# Fitting a minibinder to the helix and strand edge of a GYD domain

The surface this binder covers consists of an acidic helix with exposed hydrophobic side chains, the loop after it, neighbouring strands and part of the glutamate-rich tail. It belongs to a bacterial GYD domain-containing protein. The structures and binding changes here all come from a computer model's assessment of each variant, and none is measured.

Target sequence: MKWSVSVVAEGDRETTLDEIVALADAVATMSGIASGYGSMSYGAQMVIEAISADAAVEIAVPAFIQAAATANLPSWPVTRAEVIGEEQDMLDEE

Starting minibinder, 89 residues: NNNSSGSPYLSAGTVKVLRAYAYQFGKFARRNVPRLVPLVEELERALEKGEPKEEILRIFERVLEAFAPHIPGDYIVIGLYRVERARRQ

Computed backbone of the complex, before any changes:
């Protein structure tokens, strides 16, 4: 089952366009897009394969932290991690 | 092989990012703004066919413009920045 998980980290300065684009590059393999430009945060929406919403968050947070590290973003604490929708396979729709 | 500018096709990395946009924007549109689904599907088809860079970016710009009133603005700003970078590659 696929889950869309939103994860946000918050810090003490505004993020730059280059930082958020680098994060977007790092999460694209999970069908992810990044956000947070011009704010004191960076975040991503990512698609996670898991058996439950709780399991999806448990997978997404470490993946997000690794993506941020790959993007050379500062190591800021994650302040929000939530499922924002349940994915369904279009083929299951009968 | 275009001698007047860089590659006529998007890099594989850029295609992957645009597929991610299409996926996330398509999911949002199906739930919240169904009238925009055909436009996202147009982007998906162009990416799948491997259409030229200019064709795909034109569609993506239309997607960004159409979604702008419905989603947080930083997604749009980031998307437009990617278009600019892709045209300069």

Binder helix 1 runs from target D25 and A28 across the strands to E87, while helix 4 lies over target L17, V21 and the stretch from I33 to Y37. Each trial alters the current lead, the best design so far, and replacements always refer to the binder.

## Helix 1 along the target's loop and strands

The first trial is K16M, and predicted affinity stands about level with that of the starting design. Methionine rests against target A28 and T29 just as lysine does, suggesting that this contact needs no positive charge. The replacement is not kept.

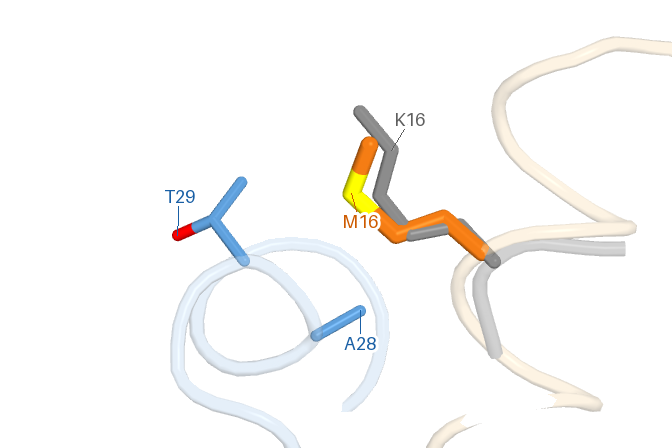
K16M beside target A28 and T29, with the old side chain in gray, the new one in orange and target residues in blue. Here and below, any dashes link polar atoms that lie close in one sampled model; the text goes by what most predictions agree on, which may be fewer bonds.

With A20L, Y23N and K27R together, modelled binding is severely impaired. In the current lead, binder A20 sits against target A28 and S31, binder Y23 reaches target S31, V47 and E87, and binder K27 bonds to target S4 and E87. The variant cannot be placed reliably. Leucine may crowd a small space, or asparagine may fall short, but the effects cannot be separated.

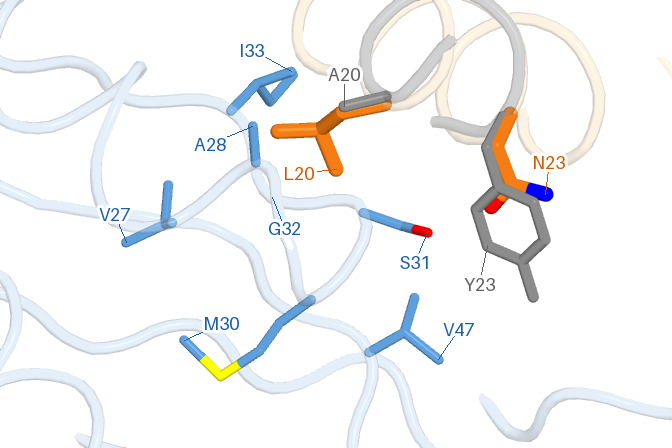
A20L and Y23N, overlaid on the earlier pose near target A28, S31 and V47.

## Helix 4 and the strand edge

Next, R85L gives a large predicted regression from the current lead. The original arginine only grazes target V21, yet the leucine variant has no dependable docking arrangement. So faint a contact does not explain the loss.

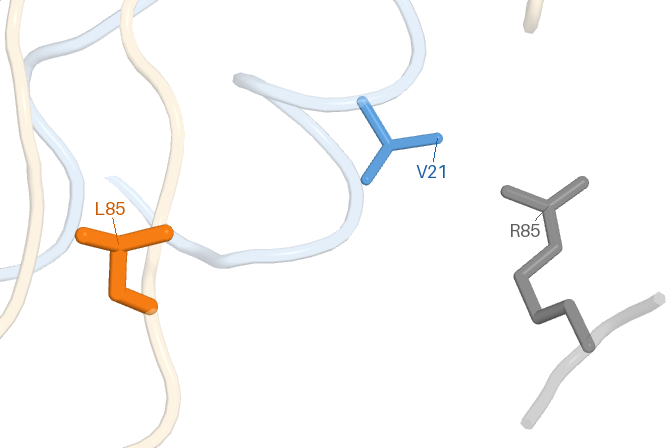
R85L near target V21, superimposed on the earlier pose.

In silico, combining Y23T, D74S and I78G should lower affinity sharply. Besides changing binder Y23, this shortens binder D74, which meets target S35 and G36, and removes the side chain that binder I78 lays against target I20 and Y37. No trustworthy complex emerges. All three residues shrink, so lost surface fit is a plausible cause.

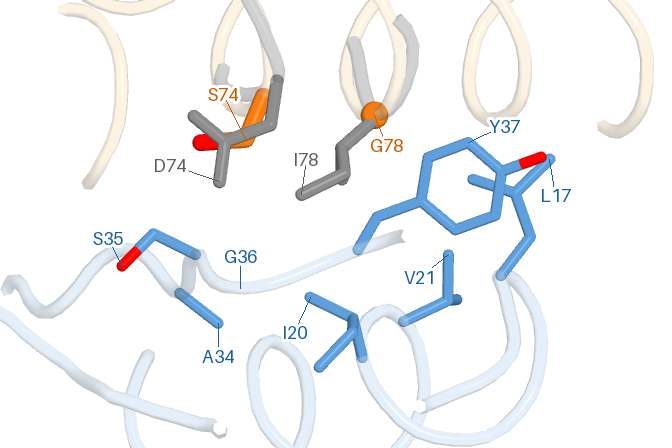
I78G and D74S on the earlier pose, with target I20, S35, G36 and Y37.

Introducing D74A alone is predicted to decrease affinity greatly, and the binder's position is again uncertain. Aspartate touches target S35 and hydrogen-bonds to the backbone of target G36. Alanine's methyl group cannot make that bond, which suggests that this polar link helps locate helix 4.

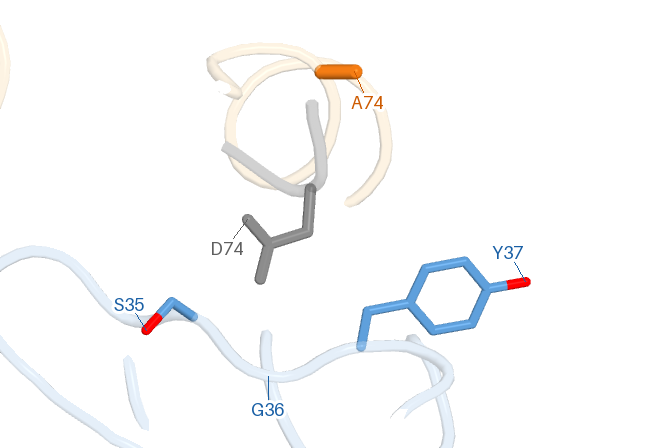
D74A, placed on the earlier pose beside target S35, G36 and Y37.

## Around target I33 and D25

After K16A, Q24Y and V77I, computed affinity stands below that of the current lead. Binder A16 barely reaches target A28, while binder I77 still meets target Y37. The original binder Q24 touches target I33 and hydrogen-bonds to target Q45 and the S31 backbone. Tyrosine bonds to the backbone of target S31, Q45 and M46 and lies against G32, I33 and Q45, but binder Y23 loses touch with target S31. The ring's new contacts may fail to offset the lost packing, though no single replacement can be blamed.

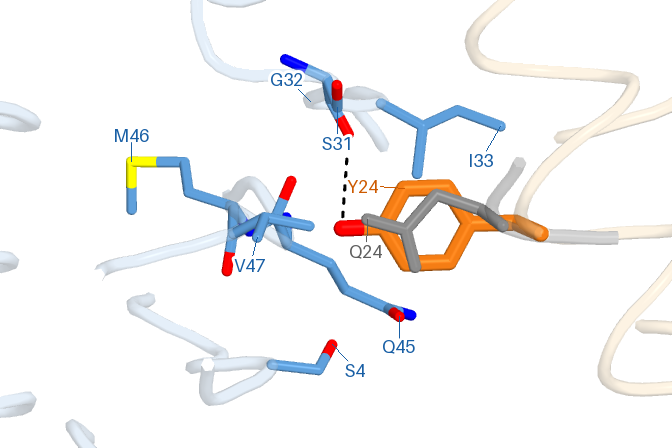
Q24Y among target S31, G32, I33, Q45 and M46.

The F25V, R82H and R85F variant is heavily impaired in predicted binding. Binder F25 and R85 only brush the target beforehand, whereas binder R82 forms a salt bridge with target D25 and a hydrogen bond to the target V21 backbone. Histidine, shorter and mostly neutral, probably cannot do the same. With simultaneous changes and no reliable structure, that remains a guess.

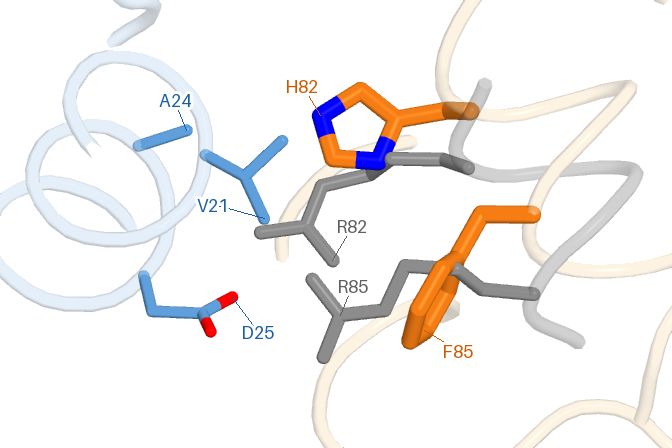
R82H and R85F with target V21, A24 and D25.

F25Y by itself comes out as a major computed regression. Phenylalanine makes only glancing contact with target I33, and adding a hydroxyl leaves the model unable to settle on a complex. The interface offers no clear explanation, though packing within the binder might be disturbed. The starting design is still the current lead.

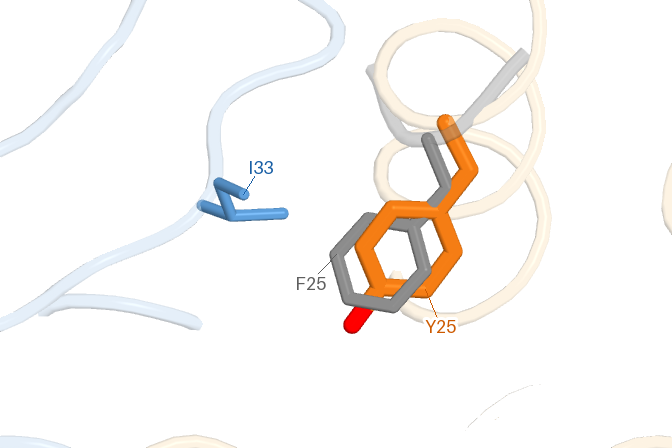
F25Y near target I33, overlaid on the earlier pose.

## Helix 4 opposite target D18

According to the model, Y81R should raise affinity substantially. Tyrosine lies against target L17 and V21 and hydrogen-bonds to target D18. Arginine preserves the packing and turns the polar contact into a salt bridge, a likely good match for a hydrophobic patch bordered by an acid. Binder V77 and I78 also gain contact with target L17, as does binder V17 with target A28. This variant becomes the current lead.

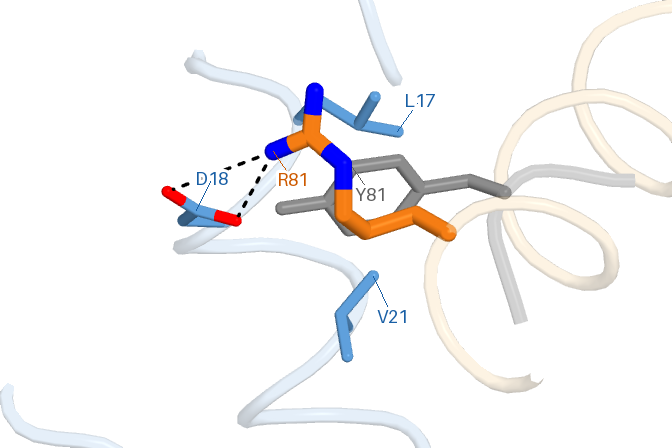
Y81R with target L17, D18 and V21.

Putting R81K into that design greatly decreases its expected affinity. Lysine still touches target L17 and V21, but the salt bridge to target D18 disappears and binder I78 loses target L17. Positive charge alone seems insufficient, and arginine's longer reach and broad guanidinium group may be what engages the acid. Arginine stays.

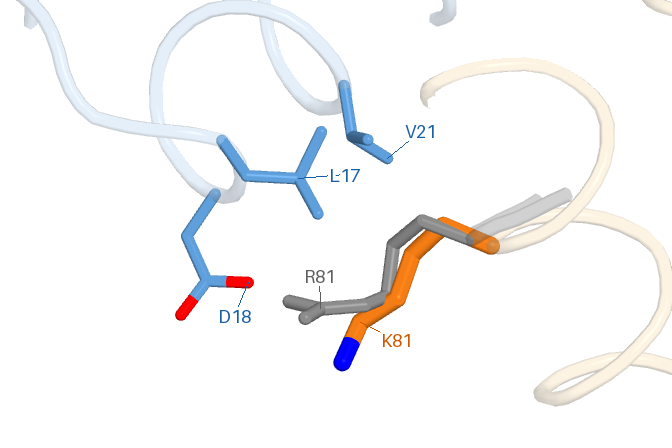
R81K beside target L17, D18 and V21.

## Along the target helix, from V21 to the following loop

Predicted affinity after K16E stands above that of the current lead, and the replacement is carried forward. Glutamate touches target A28 and T29, as lysine and methionine do, so the contacts do not explain the gain. An effect on the binder's own helix stability or charge balance is possible.

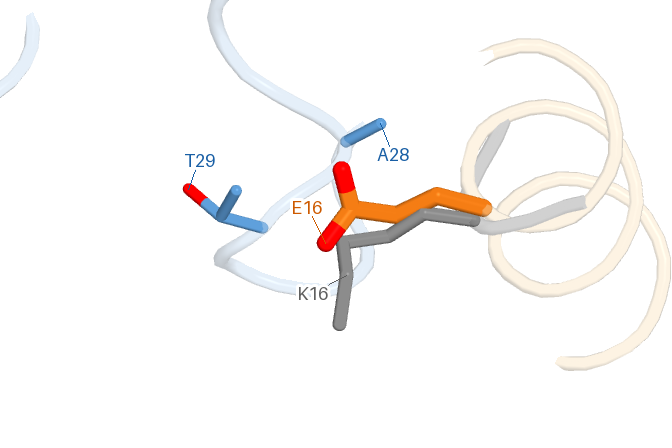
K16E next to target A28 and T29.

With P8L, G13K and R85M, modelled binding is improved, and all three join the current lead. Binder position 8, in a loop, makes no lasting target contact before or after. Binder K13, unlike the glycine, rests against target D25 and hydrogen-bonds to its backbone. Binder M85 keeps the contact with target V21 that arginine makes by this stage. Meanwhile, binder Y75 loses target A34 and binder I78 loses target V21. The new lysine contact is a tempting explanation, but no variant isolates it.

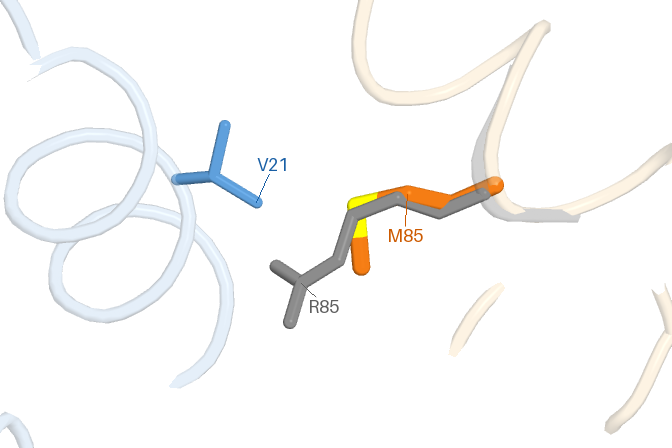
R85M beside target V21.

## Target Q45, E87 and the D18 patch

The combination of Q24Y, K27H and R81D is a steep predicted regression. Binder Y24 touches target I33 and Q45 without glutamine's hydrogen bonds. Binder H27 contacts target M90 and hydrogen-bonds to target E87, giving up lysine's salt bridge there and its bond to target S4. Binder D81 retains only target L17, which binder I78 loses. Repulsion between the new aspartate and target D18 may contribute, but any of these losses could matter.

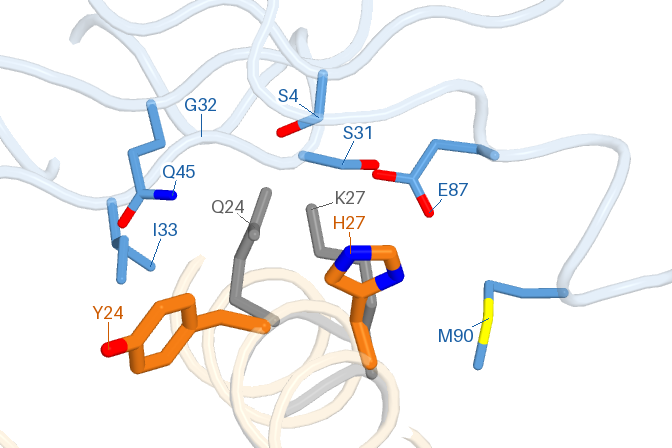
Q24Y and K27H with target S4, I33, Q45, E87 and M90.

In silico, R81L should lower affinity markedly. Leucine meets target L17 and Y37 but loses target V21 and cannot pair with D18. Elsewhere, binder Q24 gains contacts with target Q45 and binder I78 with target S35, while binder V17 loses target D25 and A28 and binder Y75 loses its bond to target Q45. Hydrophobic contact at position 81 apparently cannot substitute for the salt bridge, and the current lead keeps its arginine.

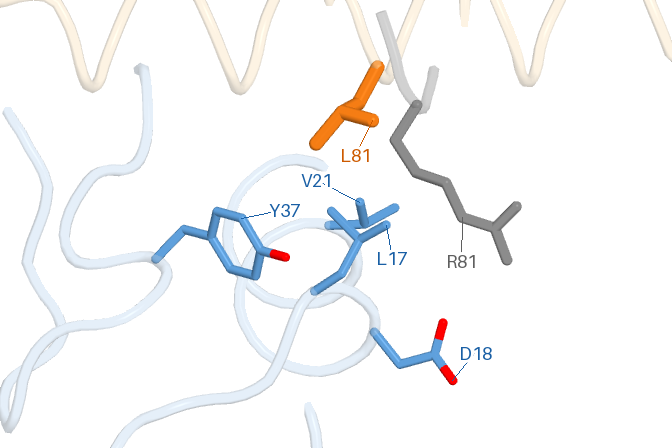
R81L among target L17, D18, V21 and Y37.

## The end of helix 4 and the middle of helix 1

Introducing R88A leaves predicted affinity essentially unchanged. Neither residue has a persistent target contact. Binder K27 loses its hydrogen bond to target S4, suggesting that this bond is dispensable here. The replacement is not adopted.

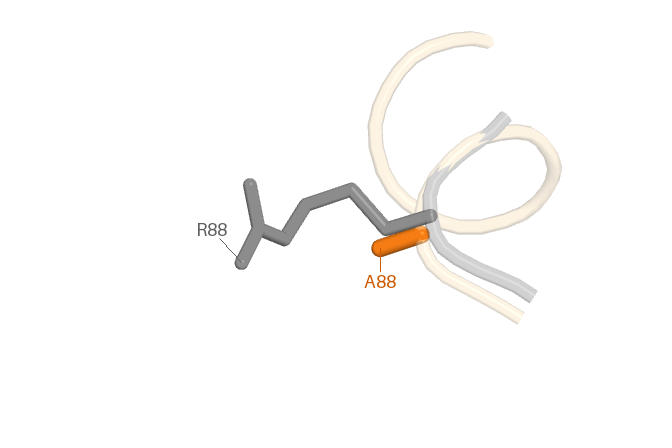
R88A on the binder, with no target residue near enough to be drawn.

After G26K, computed affinity stands roughly level with that of the current lead. Neither glycine nor lysine engages the target steadily, so an added positive charge without a partner seems to offer little, even against an acidic protein. Glycine stays.

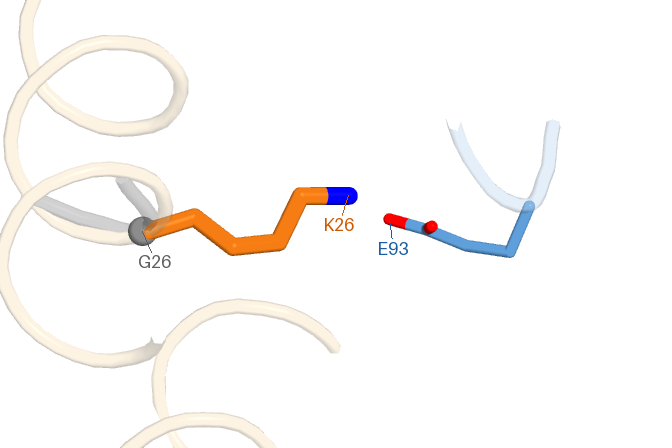
G26K with target E93.

## The whole interface

The best design carries P8L, G13K, K16E, Y81R and R85M. Its predicted binding is far better than that of the starting design, and its interface is modelled with confidence.

Final sequence: NNNSSGSLYLSAKTVEVLRAYAYQFGKFARRNVPRLVPLVEELERALEKGEPKEEILRIFERVLEAFAPHIPGDYIVIGLRRVEMARRQ

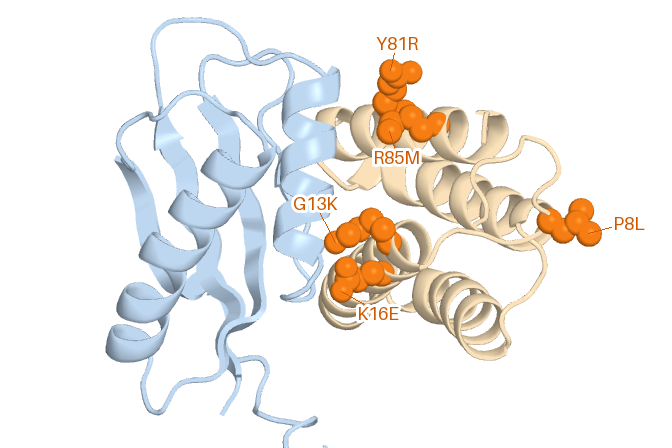
The final complex, with the target in pale blue, the binder in pale orange and side chains that differ from the start as orange spheres.

The predictions most clearly favor arginine at binder position 81, where it covers target L17 and V21 and pairs with D18. Tyrosine, lysine and leucine all do much less well. On the same helix, they favor aspartate over alanine at 74, facing the target G36 backbone. The best design also keeps hydrophobic V77 and I78 against target L17 and Y37, aromatic Y75 over target I33, and R82 paired with target D25, although none of these is tested alone.

On binder helix 1, the predictions prefer glutamate to lysine at 16. The favored arrangement also has a small A20 against target A28, aromatic Y23 over target V47, a hydrogen-bonding Q24 at target S31 and Q45, and positive K27 at target E87. Support for these comes only from combined replacements, as it does for binder K13 and M85.

The predictions argue against shrinking several contact residues at once, putting tyrosine at binder position 25, or assuming that a light contact is free to change, since leucine at 85 fares badly in the starting design. Overall, they favor a binder that covers this target's exposed hydrophobic side chains and places its charged groups within reach of the acids beside them.